The target is superoxide dismutase [Cu-Zn] from Legionella pneumophila: DDLTAPIYTTGPKPVAIGKVTFTQTPYGVLITPDLTNLPEGPHGFHLHKTADCGNHGMHAEGHYDPQNTNSHQGPYGNGHLGDLPVLYVTSNGKAMIPTLAPRLKLSDMHNLAVMIHANGDTYSDNPPQGGGGDRIACGVIK

The starting antibody Fv, numbered sequentially along each chain, is: VH: QVQLQESGPGLVKPSETLSLTCTVSGFPISESYWHWVRQAPGKGLEWLGVIFSPDRAEYNTPFTSRLTISVDTSKNQFSLKLSSVTAADTAVYYCARMDEDLRLHWGQGTLVTVSS VL: EIVLTQSPDFQSVTPKEKVTITCRASQSVGNYLHWYQQKPDQSPKLLIKHATTLLSGIPSRFSGSGSGTDFTLTINSLEAEDAATYYCQQIYDTPYTFGQGTKLEIK

Every structure and outcome here reflects a computer model's prediction of the interface, and none comes from an experiment.

Trial 1 makes three heavy-chain substitutions: F to L at position 27, P to W at 28, and Y to M at 33. Predicted binding is about the same, so the starting design remains the parent, the best so far. In CDR-H1, L27 and W28 lie against target P128 and P127, respectively. Heavy-chain M33 still touches target M58 but loses the tyrosine's hydrogen bonds to target D134 and R135, suggesting that these bonds are dispensable here.

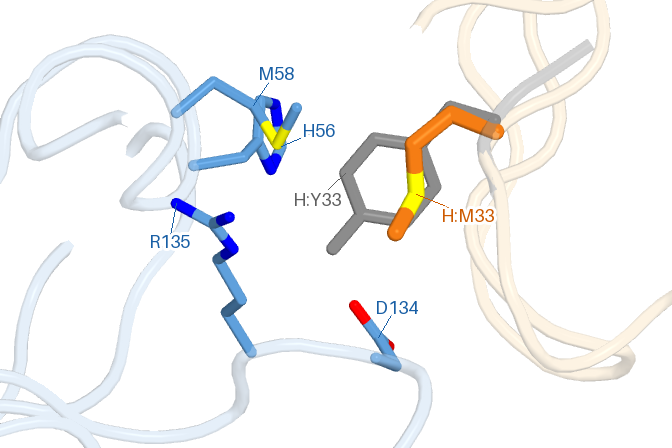
Heavy-chain Y to M at 33, with the old side chain gray, the new one orange, and target H56, M58, D134 and R135 blue. These views use one predicted model apiece and draw its polar contacts as dashes; the description keeps to bonds found in a majority of the models.

Trial 2 changes heavy-chain F to N at position 52 and S to Y at 53, and light-chain T to D at 94. It is predicted to bind about as well, and the parent stays. In CDR-H2, N52 trades packing against target H56 for a hydrogen bond to target D134, which Y53 no longer touches. Gains and losses may cancel.

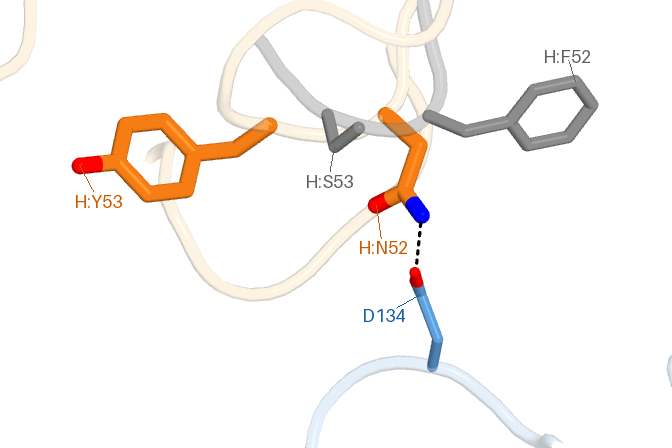
Heavy-chain F to N at 52 and S to Y at 53, poses overlaid, with target D134.

Trial 3 combines heavy-chain E to Y at position 31 and R to N at 56 with light-chain I to N at 91. The set is predicted to weaken binding and is dropped. Heavy-chain Y31 reaches target P127 but forfeits a hydrogen bond to the target's G133 backbone. Heavy-chain N56, shorter than arginine, only grazes target H56.

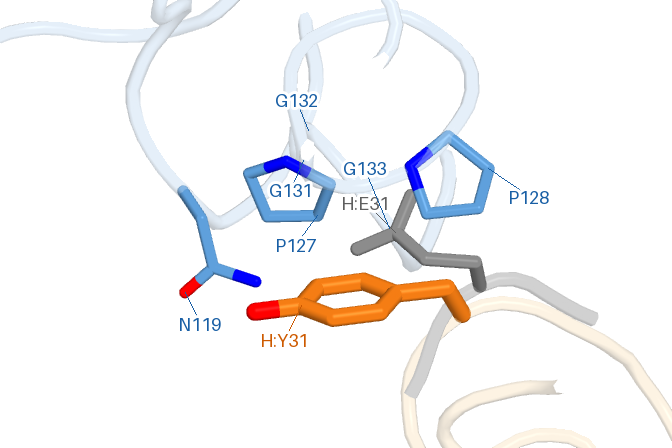
Heavy-chain E to Y at 31, with target P127, G131 and G133.

Trial 4 changes heavy-chain E to D at position 31 and F to Y at 52. This is predicted to boost binding and becomes the parent. Heavy-chain D31 hydrogen-bonds to the backbone of target Q129 and G131, in a glycine-rich loop whose accessible main chain may suit a small polar partner. Heavy-chain Y52 keeps target H56 and adds M58.

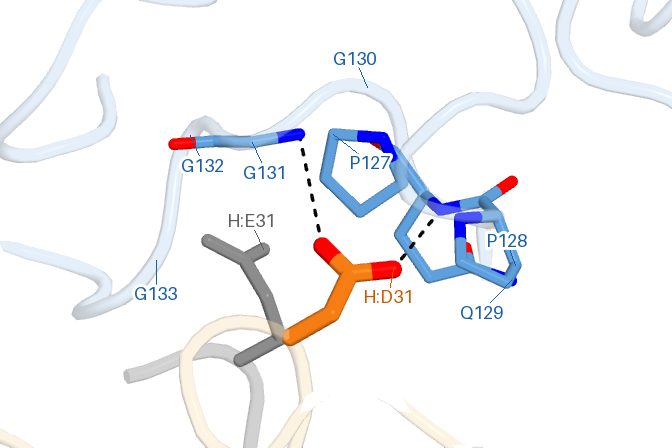
Heavy-chain E to D at 31, with the target loop from P127 to G133.

Trial 5 returns heavy-chain D to E at position 31 and changes light-chain D to N at 93. The pair is predicted to strengthen binding and is carried forward. Heavy-chain E31 gives up the aspartate's hydrogen bonds, while heavy-chain Y33 regains its bonds to target D134 and R135. Light-chain N93 sheds a negative charge but still only brushes target N55. The contacts do not clearly explain the gain.

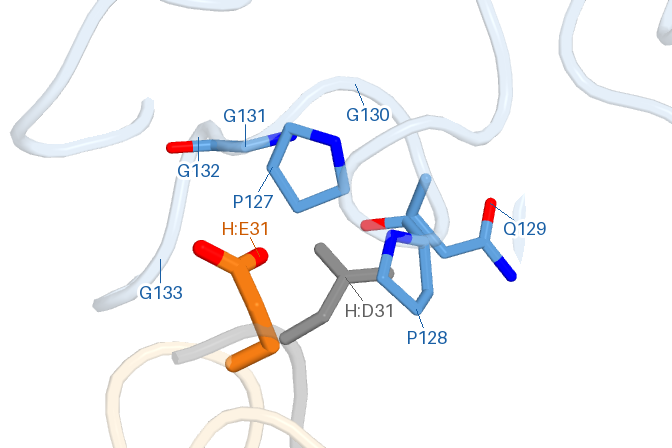
Heavy-chain D to E at 31, with target P127, Q129 and G131.

Trial 6 pairs heavy-chain E to M at position 31 with light-chain Y to S at 32. The variant is predicted to bind worse and is set aside. Methionine spreads along the target's glycine-rich loop, but in CDR-L1 the small serine loses both a hydrogen bond to target D52 and ring packing against target H59. That loss plausibly dominates.

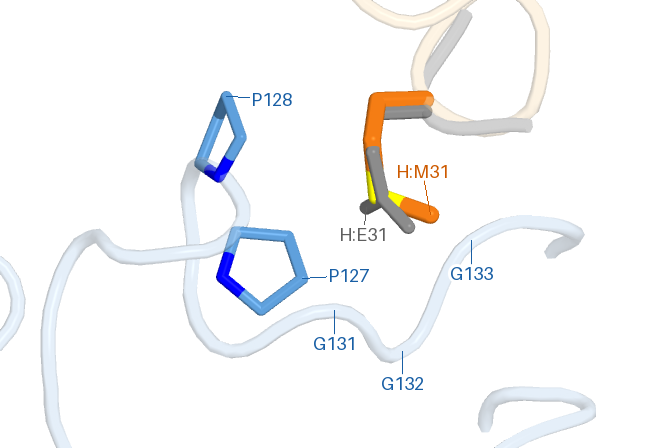
Heavy-chain E to M at 31, with target P127, P128, G131 and G133.

Trial 7 changes heavy-chain Y to Q at position 33 and E to S at 100. Predicted binding holds level, so the parent stays. Heavy-chain Q33 retains only target M58, and S100 in CDR-H3 loses a hydrogen bond to target Q129. New bonds from heavy-chain E31 and R56 to the target backbone may compensate.

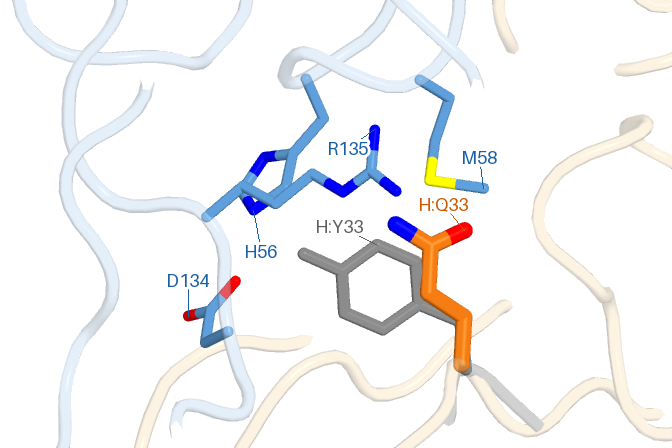
Heavy-chain Y to Q at 33, with target H56, M58, D134 and R135.

Trial 8 introduces heavy-chain S to H at position 32 and light-chain Y to N at 32. The pair is predicted to diminish binding and is discarded. Neither heavy-chain residue holds a lasting target contact, so the likelier cause is the light-chain asparagine, which loses target D52 and scarcely reaches target H59.

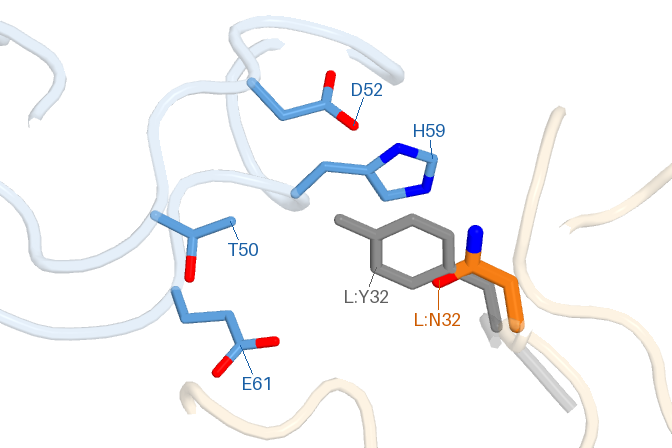
Light-chain Y to N at 32, with target D52, H59 and E61.

Trial 9 changes heavy-chain S to N at position 30 and E to D at 31, and light-chain I to N at 91. The result is predicted to bind better and becomes the parent. Heavy-chain D31 again bonds to the backbone of target Q129 and G131, while heavy-chain P28 gains target P127 and heavy-chain Y33 gains target G133. Heavy-chain N30 stays peripheral, and light-chain N91 keeps a backbone bond to target N55. A closer fit to the glycine-rich loop may help, though no substitution is isolated.

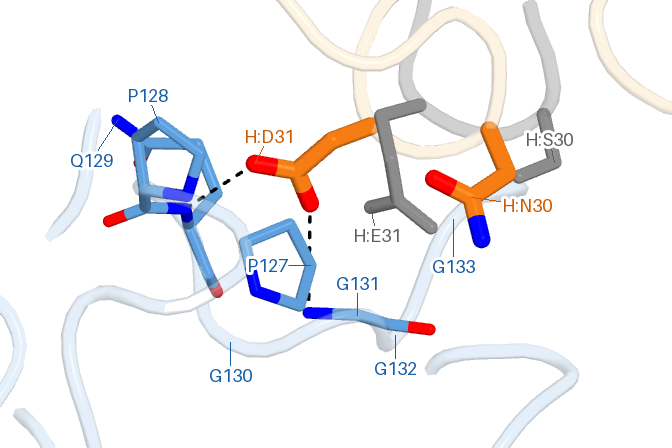
Heavy-chain E to D at 31 and S to N at 30, with target P127 through G133.

Trial 10 changes heavy-chain Y to H at position 52 and E to T at 100, and light-chain H to N at 50. This is predicted to weaken binding greatly, and the parent stays. The smaller ring of heavy-chain H52 hardly meets target H56, M58 and D134, and light-chain N50 loses a hydrogen bond to target E61. Heavy-chain T100 keeps its backbone bond to target G62 but not the packing.

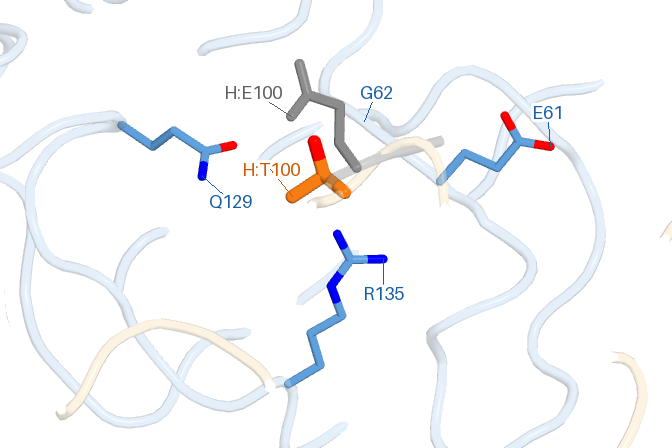
Heavy-chain E to T at 100, with target E61, G62, Q129 and R135.

Trial 11 alters light-chain CDR-L3, with N to T at position 91 and Y to K at 96. It is predicted to diminish binding and is dropped. Both residues still hydrogen-bond to target N55, but flexible lysine does not reproduce the ring's packing. Heavy-chain Y52 also loses target M58 and D134, so poorer packing may be responsible.

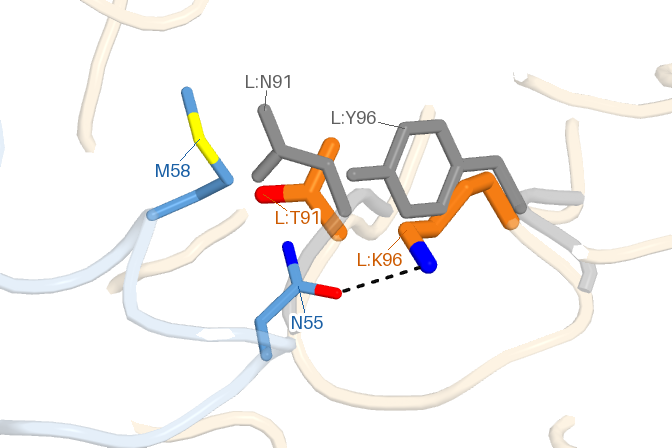
Light-chain N to T at 91 and Y to K at 96, with target N55 and M58.

Trial 12 combines heavy-chain D to Y at position 31 and Y to F at 52 with light-chain N to D at 93. The variant is predicted to bind far worse and is not kept. Heavy-chain Y31 rests against the target's loop prolines without the aspartate's hydrogen bonds. Heavy-chain F52, lacking the hydroxyl, loses target D134, while light-chain D93 restores a charge at the rim.

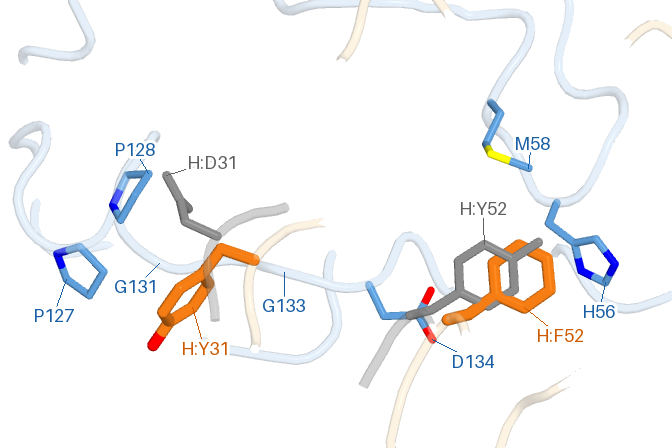
Heavy-chain D to Y at 31 and Y to F at 52, with target H56, M58, P127 and D134.

Trial 13 changes heavy-chain E to Y at position 100, and light-chain Y to L at 32 and H to Y at 50. The set is predicted to diminish binding sharply, so the parent stays. Heavy-chain Y100 meets target G133 and D134, and light-chain Y50 meets target E61, but light-chain L32 cannot hydrogen-bond to target D52. The antibody shifts and heavy-chain P28 leaves the target prolines, perhaps because the new rings do not fit the old orientation.

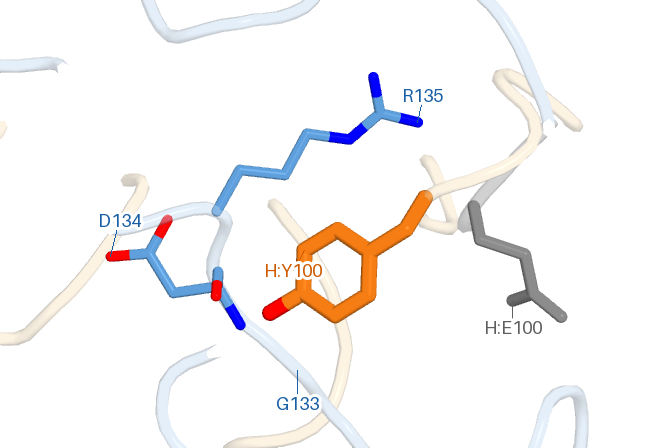
Heavy-chain E to Y at 100, poses overlaid, with target G133, D134 and R135.

Trial 14 changes heavy-chain P to M at position 28 and D to L at 31. Predicted binding is essentially unchanged, and the parent is retained. Leucine touches target P127 and G131 but offers no side-chain hydrogen bonds. Heavy-chain Y33 regains target H56 and D134, which may offset the loss.

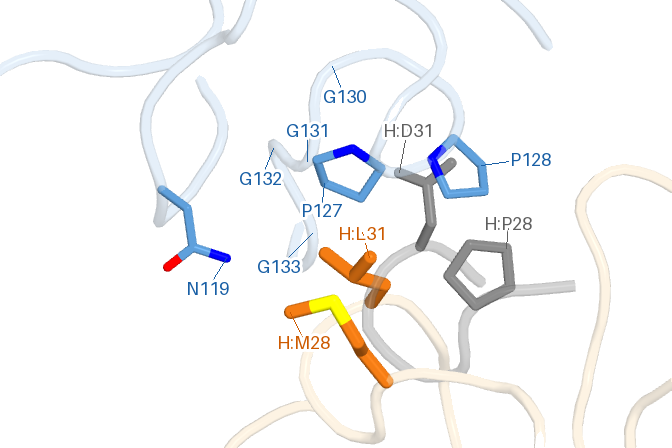
Heavy-chain D to L at 31 and P to M at 28, with target P127, P128 and G131.

Trial 15 pairs heavy-chain R to H at position 56 with light-chain Y to Q at 32. This is predicted to weaken binding and is discarded. The new histidine hydrogen-bonds to target H56 and D134, but the long, charged arginine also reaches target T10 and R135 and forms a salt bridge with D134. Light-chain Q32 loses target D52 and H59.

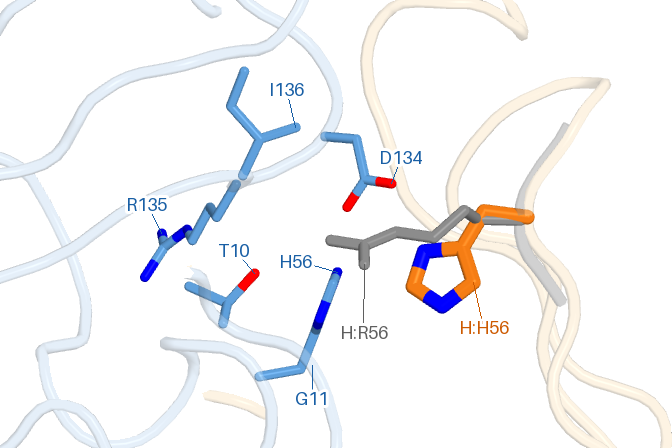
Heavy-chain R to H at 56, with target T10, H56, D134 and R135.

Trial 16 changes heavy-chain D to Y at position 31 and R to N at 56, and light-chain Y to N at 32. It is predicted to bind much worse, and the parent stays. The hydrogen bonds of all three original residues disappear, along with the salt bridge to target D134. The antibody repositions, plausibly because several anchors go at once.

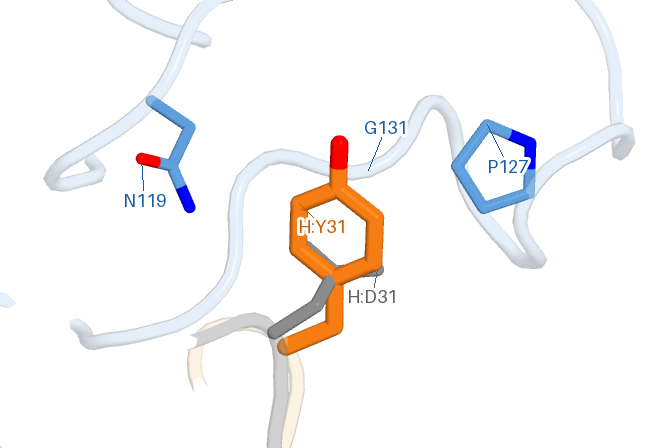
Heavy-chain D to Y at 31, poses overlaid, with target N119, P127 and G131.

The best design comes from trial 9 and is predicted to bind far better than the start, with a confidently modelled interface. It carries heavy-chain N30, D31 and Y52 and light-chain N91 and N93: VH: QVQLQESGPGLVKPSETLSLTCTVSGFPINDSYWHWVRQAPGKGLEWLGVIYSPDRAEYNTPFTSRLTISVDTSKNQFSLKLSSVTAADTAVYYCARMDEDLRLHWGQGTLVTVSS VL: EIVLTQSPDFQSVTPKEKVTITCRASQSVGNYLHWYQQKPDQSPKLLIKHATTLLSGIPSRFSGSGSGTDFTLTINSLEAEDAATYYCQQNYNTPYTFGQGTKLEIK

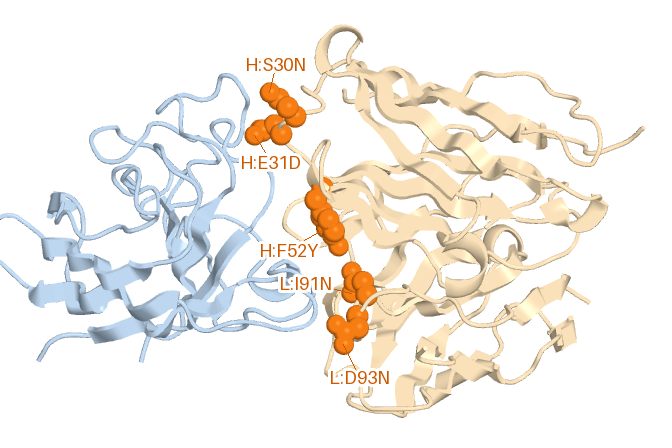
The final complex, with the target pale blue, the binder pale orange, and side chains that differ from the start as orange spheres.

Because substitutions come in groups, the lessons for single positions are inferences. On the light chain, the predictions favor side chains that combine a ring with a polar group: Y32 for target D52 and H59, H50 for target E61, and Y96 for target N55. On the heavy chain, they favor Y52 across target H56, M58 and D134, and a long cation, R56, beside target D134. Hydrophobic heavy-chain M98 and L102 also cover target M58, though neither is varied.

Heavy-chain position 33 tolerates methionine or glutamine, both still touching target M58. Heavy-chain position 31 accepts aspartate, glutamate or leucine against the glycine-rich loop. The predictions argue against tyrosine there, against replacing light-chain Y32 or heavy-chain R56, and against adding bulky rings together at heavy-chain 100 and light-chain 50.